# Editing a nanobody against a putative carnobacteriocin-B2 immunity protein

The target is the putative carnobacteriocin-B2 immunity protein of *Carnobacterium maltaromaticum*.

Target sequence: MDIKSQTLYLNLSEAYKDPEVKANEFLSKLVVQCAGKLTASNSENSYIEVISLLSRGISSYYLSHKRIIPSSMLTIYTQIQKDIKNGNIDTEKLRKYEIAKGLMSVPYIYF

Starting nanobody, numbered sequentially along the chain: EVQLVESGGGVVQPGGSLRLSCVASRITISDNDMAWYRQTPGNQRDWLATIMDEDTTMYADSVKGRFTVSRDNAKNTVYLQMNSLRPEDTALYYCRDLRYEYWGQGTLVTVSS

Computed backbone of the complex, before any changes:
Amino acid sequence: MDIKSQTLYLNLSEAYKDPEVKANEFLSKLVVQCAGKLTASNSENSYIEVISLLSRGISSYYLSHKRIIPSSMLTIYTQIQKDIKNGNIDTEKLRKYEIAKGLMSVPYIYF
Amino acid sequence: EVQLVESGGGVVQPGGSLRLSCVASRITISDNDMAWYRQTPGNQRDWLATIMDEDTTMYADSVKGRFTVSRDNAKNTVYLQMNSLRPEDTALYYCRDLRYEYWGQGTLVTVSS
């Protein structure tokens, strides 16, 4: 895996071990699904799918749970946003993926 | 060079069980995340299960409750116990050490009446 994928996998692995995440069915399923998809292929398309699922799932959870989220999930969200800001993610591929899936835009979350 | 050799595949009837083995050489598996995958012709590899440090396990929804990943560090071996097999479980099965991008040749599982 490239460096961004290795970092994301390590953060997903730590999130899976987090008791607050384990206690939450939505978050634990999100982490498991994304960890599996991320490690099944080294393609940029798989990475794009994973960061879309994580960004949307974490944002949705945060907004629907009184703006509270486990710190391990915040670490994941922050890393993804940092990678977007630094140009480490093909944002045009991300946009095309989300349009193809019929996904609406989600607002950026400031933590 | 790292080698991972999958074995234990074969032909089994629906509802049957198989235990796959993955023997590692030139690496020690005890401290690394190890995972199982399967692939059908013309499709991407599907992730099935991961075993992490402290024997923490994750499973894909499609196999949760039917498949169990385990390891024996003394034998440097990872196992996949597959129960309640279905025709859609027919595939080539691979193990992987998640530090490396090596893919072995896999072991074939055929679920057919």

Nothing here is measured in a lab: the structures are predicted, and each outcome is called from the prediction's interface score.

## Mutant 1

Q: What does D33F+T57S+E101L, one edit in each of the binder's CDR loops, do to the starting design?

A: The mutant is far inferior by the score, so the start remains the working design. There, binder Asp33 hydrogen-bonds to and rests against target Tyr9, Thr57 bonds through its backbone to target Tyr16, and Glu101 bonds to target Asn42 and the backbone of Met1. Phenylalanine and leucine cannot make side-chain hydrogen bonds, which may matter, but the mutant has no reliable pose to inspect.

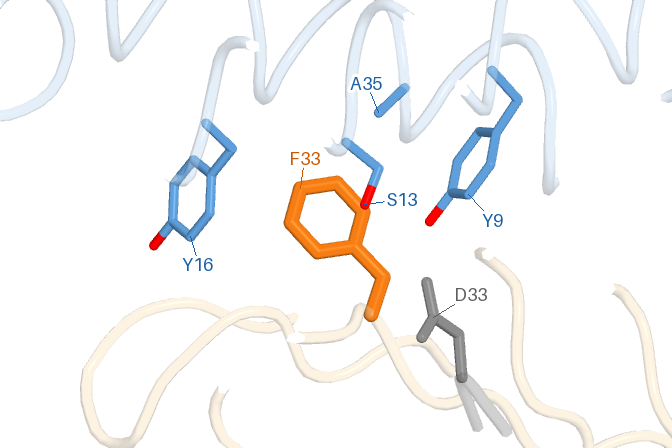
D33F near target Tyr9, Ser13, Tyr16 and Ala35, with the old side chain gray, the new one orange and target residues blue. Only one of the repeated predictions is pictured each time, with dashes for its possible hydrogen bonds; the discussion ignores those that don't recur across predictions.

## Mutant 2

Q: How does D33N+T57V+R96K+L98Y fare?

A: By the score it is inferior by a wide margin, and the model cannot place it with confidence. In the working design, CDR3's Arg96 hydrogen-bonds to the backbone of target Thr39, while Leu98 nestles against target Tyr9 and Thr39. Lysine has a shorter reach than arginine and tyrosine is bulkier than leucine, so either could disturb this patch, as could removing Asp33's charge.

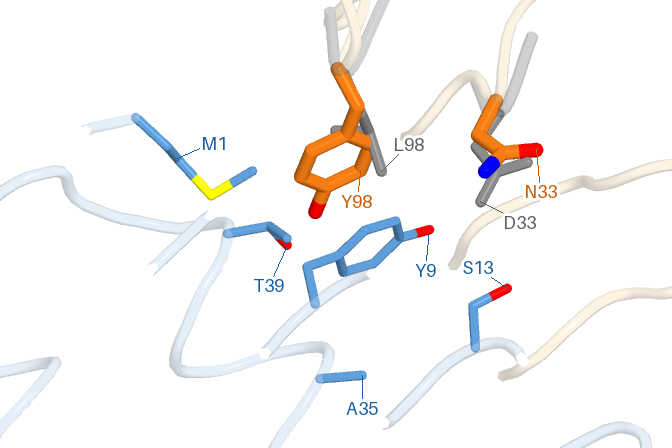
L98Y and D33N overlaid on the earlier pose, near target Tyr9, Ser13 and Thr39.

## Mutant 3

Q: What happens with T50A+Y59D in CDR2 and R96Y+L98I in CDR3?

A: The result is again far inferior, with no dependable pose. Binder Thr50 and Tyr59 only graze target Tyr9 and Val32, respectively. The CDR3 edits are likelier suspects, since they alter two residues that hold target Thr39, though none is tested alone.

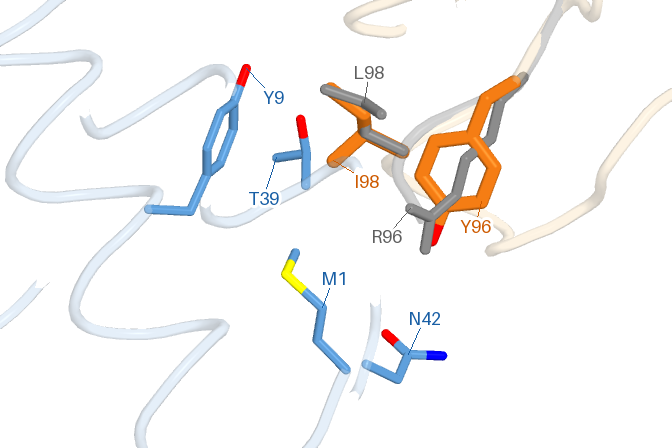
L98I and R96Y overlaid on the earlier pose, near target Tyr9, Thr39 and Asn42.

## Mutant 4

Q: What does the pair D33M+E101F do?

A: It is greatly inferior by the score, and its placement is uncertain. Both edits trade a binder carboxylate for a hydrophobic group. Methionine might still lie against target Tyr9, but it is a poor substitute for aspartate as a hydrogen-bond acceptor.

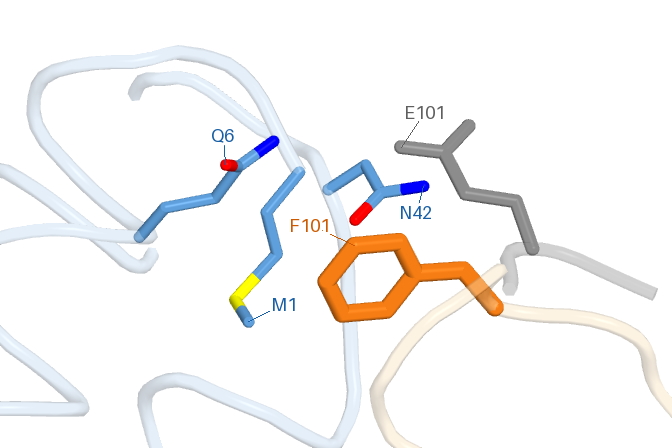
E101F overlaid on the earlier pose, near target Met1, Gln6 and Asn42.

## Mutant 5

Q: Where does D33V+Y59W+E101G land?

A: The score marks it as far inferior, and no convincing complex forms. Valine cannot keep binder Asp33's bond to target Tyr9, tryptophan enlarges a marginal contact position, and glycine removes Glu101's side chain. The loss at position 33 is a recurring suspect.

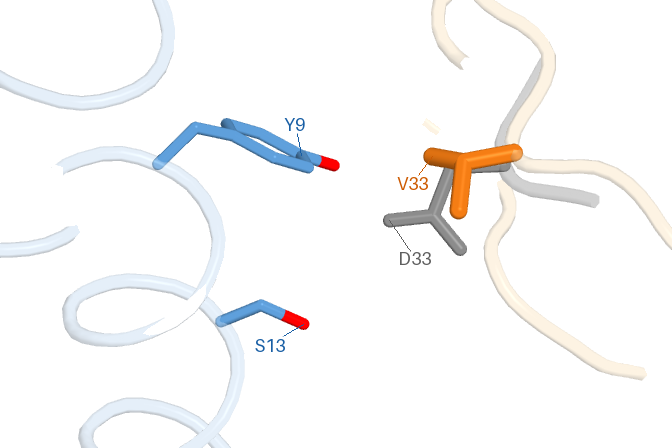
D33V overlaid on the earlier pose, near target Tyr9 and Ser13.

## Mutant 6

Q: How does D33N+T50S+R96K+L98A compare with the working design?

A: It is inferior by a large margin and has no trustworthy pose. The first three edits are chemically mild, but alanine removes most of the binder side chain that touches target Tyr9 and Thr39. Together, the edits may erode both hydrogen bonding and packing there.

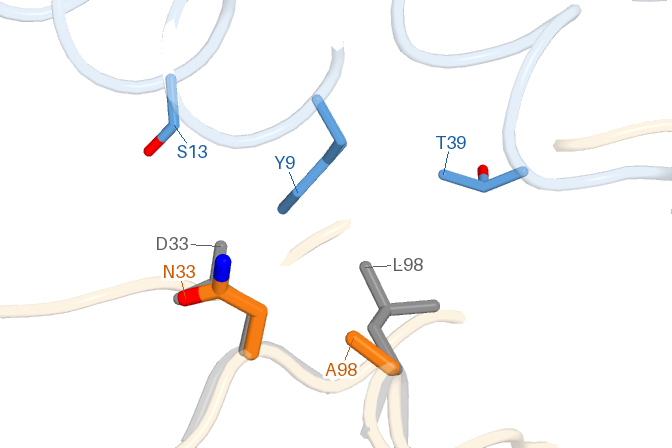
L98A and D33N overlaid on the earlier pose, near target Tyr9, Ser13 and Thr39.

## Mutant 7

Q: What comes of E54D+T57K, both in CDR2?

A: This mutant is far superior by the score and becomes the working design. Binder Glu54 had no stable contact, whereas the shorter Asp54 forms a salt bridge with target Lys17. Lys57 keeps the bond to target Tyr16, which uses the binder's backbone and so can survive a new side chain.

Nearby, binder Met52 shifts from target Tyr16 to Ser13, and Thr56 gains contact with target Lys17. Pairing an acid with that lysine is a plausible source of the gain, although the two edits cannot be separated.

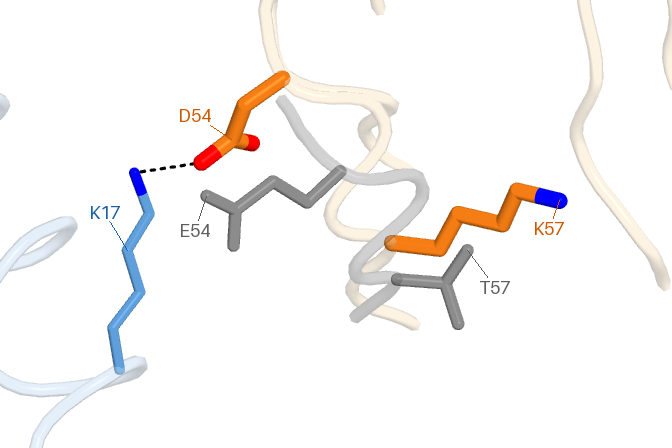
T57K and E54D, shown with target Lys17.

## Mutant 8

Q: What does M52L+E101G do to this working design?

A: It proves far inferior by the score and is dropped. Before the edits, binder Met52 rests on target Ser13, and Glu101 touches and hydrogen-bonds to target Asn42. Leucine is branched where methionine is flexible, and glycine has no side chain to offer. With no reliable new pose, the contacts do not reveal the cause.

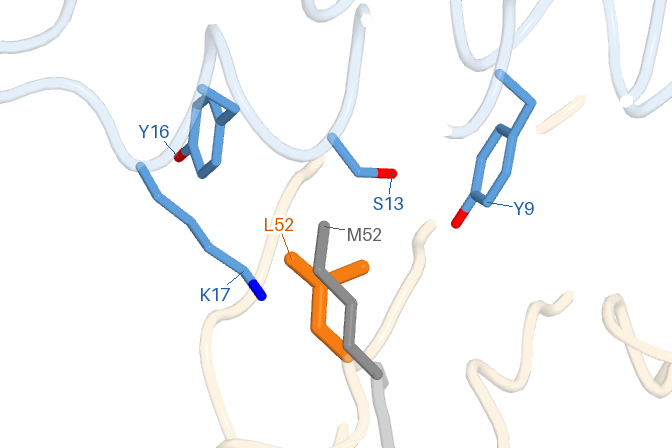
M52L near target Tyr9, Ser13, Tyr16 and Lys17.

## Mutant 9

Q: How does the binder respond to D33H+T50E+M52Y?

A: The mutant is heavily inferior, and the model finds no firm placement. It puts two rings and a new charge at binder positions facing target Tyr9 and Ser13. Crowding along that helix is one possible explanation, and the loss of Asp33 is another.

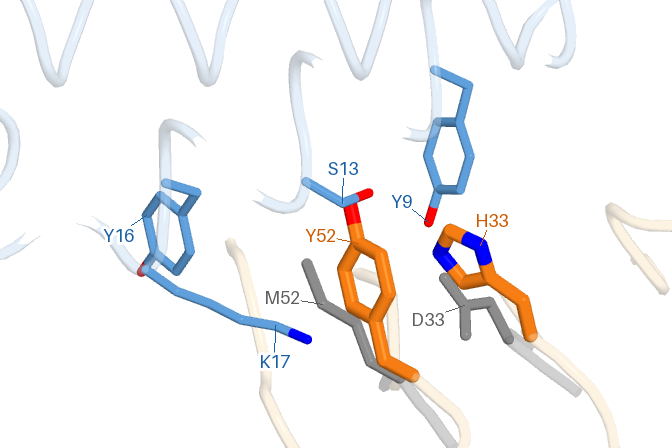
M52Y and D33H overlaid on the earlier pose, near target Tyr9, Ser13, Tyr16 and Lys17.

## Mutant 10

Q: What is the effect of D54N+Y59N in CDR2?

A: The score rates it far inferior. Neutral Asn54 only brushes target Lys17, where Asp54 made a salt bridge, while Asn59 grazes target Val32 much as tyrosine did.

Binder Asp53 takes over the salt bridge and Met52 reaches target Lys17, but Thr56 loses that lysine and Lys57 loses its backbone bond to target Tyr16. A salt bridge alone thus seems insufficient, and how the whole loop sits probably matters too.

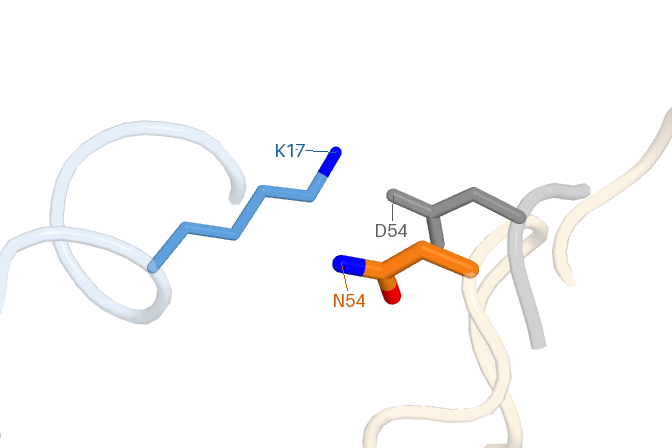
D54N, shown with target Lys17.

## Mutant 11

Q: What about R96Y+L98F in CDR3?

A: By the score this pair is far inferior, with no credible pose. Two aromatic rings replace the binder's arginine bond to the target Thr39 backbone and its leucine packing against target Tyr9 and Thr39. With no other edits present, at least one of these positions appears to need a closer fit.

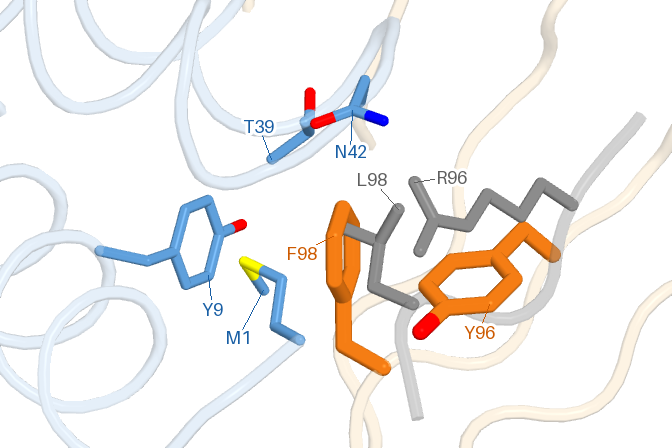
L98F and R96Y near target Tyr9, Thr39 and Asn42.

## Mutant 12

Q: How does D33S+R96K turn out?

A: It is far inferior by the score and cannot be docked confidently. Both new side chains can hydrogen-bond, but serine is shorter than aspartate and lysine lacks arginine's flat guanidinium group. The bonds to target Tyr9 and Thr39 may depend on geometry as well as polarity.

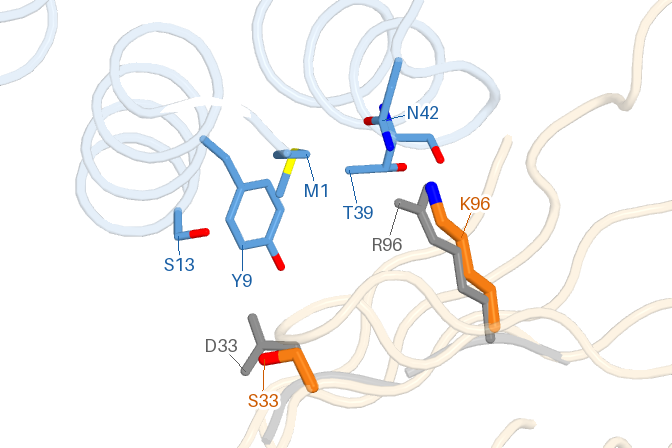
R96K and D33S overlaid on the earlier pose, near target Tyr9, Ser13 and Thr39.

## Mutant 13

Q: What follows from D33R+K57V+Y59D+R96K?

A: The mutant is inferior by a long way, and its pose is unresolved. Arginine reverses the binder's charge beside target Tyr9, while Arg96, the partner of target Thr39, is replaced again. Those are plausible causes, though the CDR2 edits near target Tyr16 and Val32 may contribute.

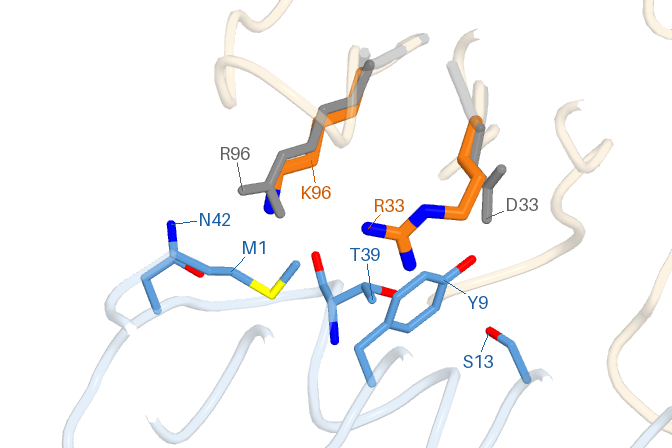
D33R and R96K overlaid on the earlier pose, near target Tyr9, Ser13 and Thr39.

## Mutant 14

Q: What does M52L+T56S+E101G do?

A: It is superior by the score and takes over as the working design. Binder Leu52 lies against target Ser13, Tyr16 and Lys17, where methionine touched only Ser13. Ser56 keeps target Tyr16 but releases Lys17, and Gly101 gives up target Asn42. Binder Asp33 gains a hydrogen bond to target Ser13, and the salt bridge to target Lys17 passes to Asp53, with Asp54 resting against the lysine.

Only T56S separates this from mutant 8, so it makes the difference in this background. Removing threonine's methyl group may give the loop room to settle around leucine.

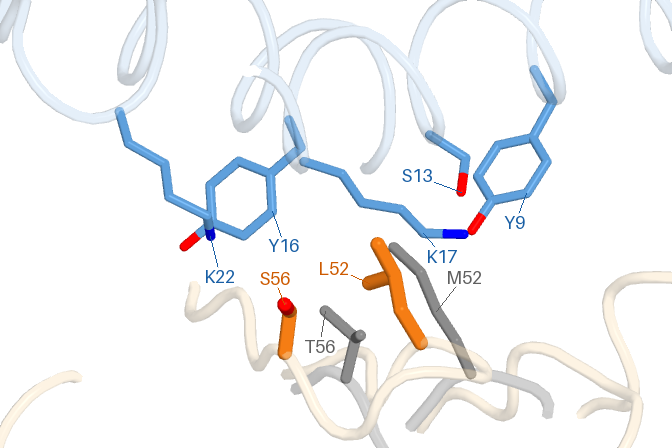
M52L and T56S near target Ser13, Tyr16, Lys17 and Lys22.

## Mutant 15

Q: How does I29V+D31K in CDR1 fare alongside Y100L+G101Q in CDR3?

A: The score finds the combination superior, and all four edits enter the working design. Binder positions 29, 31 and 100 make no lasting target contact before or after. Gln101 adds contact with target Met1, while Leu52 loses target Ser13. These small changes do not clearly explain the gain, and no single edit can take the credit.

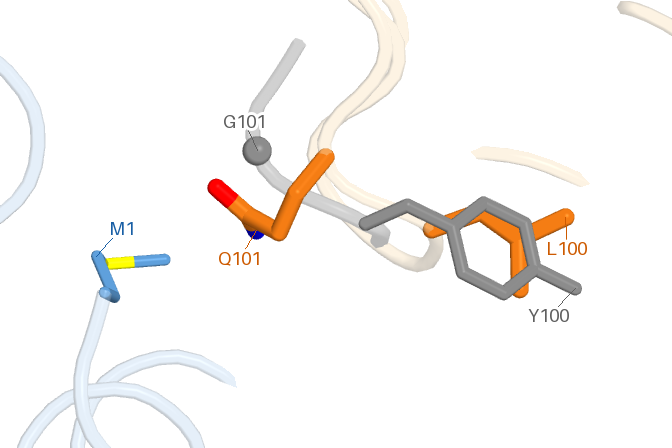
G101Q and Y100L, shown with target Met1.

## Mutant 16

Q: What happens with L52A+L98K?

A: It is far inferior by the score, with no well-defined pose. Alanine cuts back the binder side chain covering target Tyr16 and Lys17, and lysine brings a charge to the spot against target Tyr9 and Thr39. Both changes probably sacrifice useful nonpolar packing.

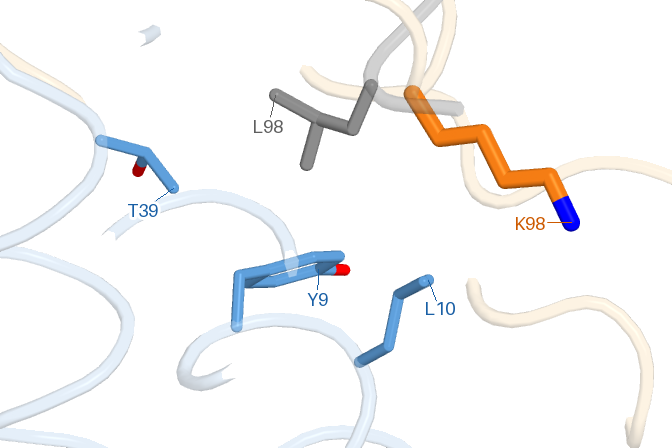
L98K overlaid on the earlier pose, near target Tyr9, Leu10 and Thr39.

## Mutant 17

Q: What is the outcome of D33W+S56W+K57M+L98T?

A: This mutant is greatly inferior by the score and has no reliable placement. In the working design, binder Asp33 bonds to target Tyr9 and Ser13, while Ser56 touches target Tyr16 and bonds to Lys22. Tryptophans could crowd both sites, and threonine offers less nonpolar surface than Leu98. Methionine could in principle keep position 57's backbone bond.

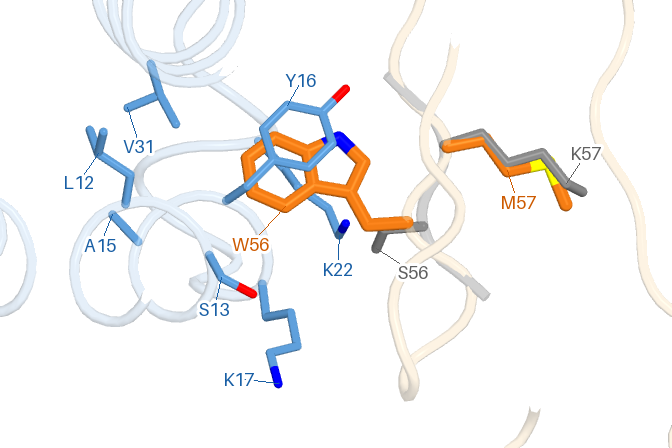
S56W and K57M overlaid on the earlier pose, near target Tyr16, Lys17 and Lys22.

## What the predictions favor

The best design is mutant 15, which differs from the start by I29V+D31K+M52L+E54D+T56S+T57K+Y100L+E101Q. It is far superior to the start by the score, and its predicted interface is confident.

Final sequence: EVQLVESGGGVVQPGGSLRLSCVASRITVSKNDMAWYRQTPGNQRDWLATILDDDSKMYADSVKGRFTVSRDNAKNTVYLQMNSLRPEDTALYYCRDLRLQYWGQGTLVTVSS

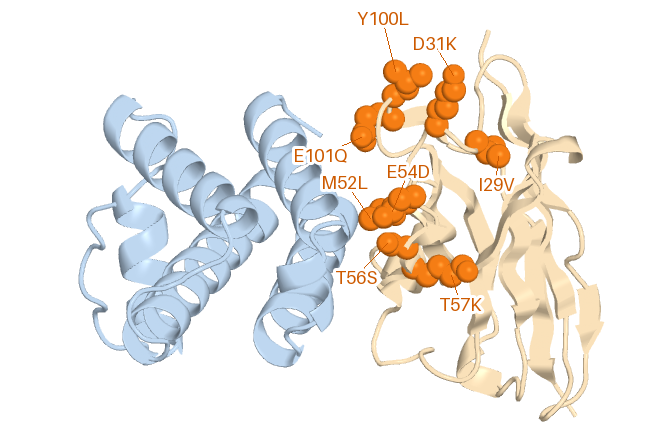
The final complex, with the target pale blue, the binder pale orange and side chains that differ from the start as orange spheres.

Around target Tyr9, Ser13 and Thr39, the predictions favor a short acid at binder position 33, arginine at 96 and leucine at 98. Every mutant altering any of these is far inferior, though none changes just one residue.

Several contacts are never edited, so their importance is inferred from structure alone. Framework Tyr37 hydrogen-bonds to target Thr39, framework Trp47 covers target Val32 and Gly36, and CDR2's Met58 lies against target Tyr16, Val32 and Ala35. Binder Arg99 touches target Leu10 and bonds through its backbone to Gln6, although its charge sits close to target Lys17.

Around target Tyr16, Lys17 and Lys22, the predictions favor leucine at binder position 52 paired with a small serine at 56, aspartates at 53 and 54, and an intact backbone bond from 57. Position 101 is more forgiving, with glutamate, glycine and glutamine each appearing in a working design.

The predictions argue against bulky rings at binder positions 33, 52, 56, 96 and 98, shrinking or charging Leu98, neutralizing Asp54, and assuming lysine can stand in for Arg96. They also favor judging neighboring CDR2 edits together, since one methyl group can reverse the computed outcome.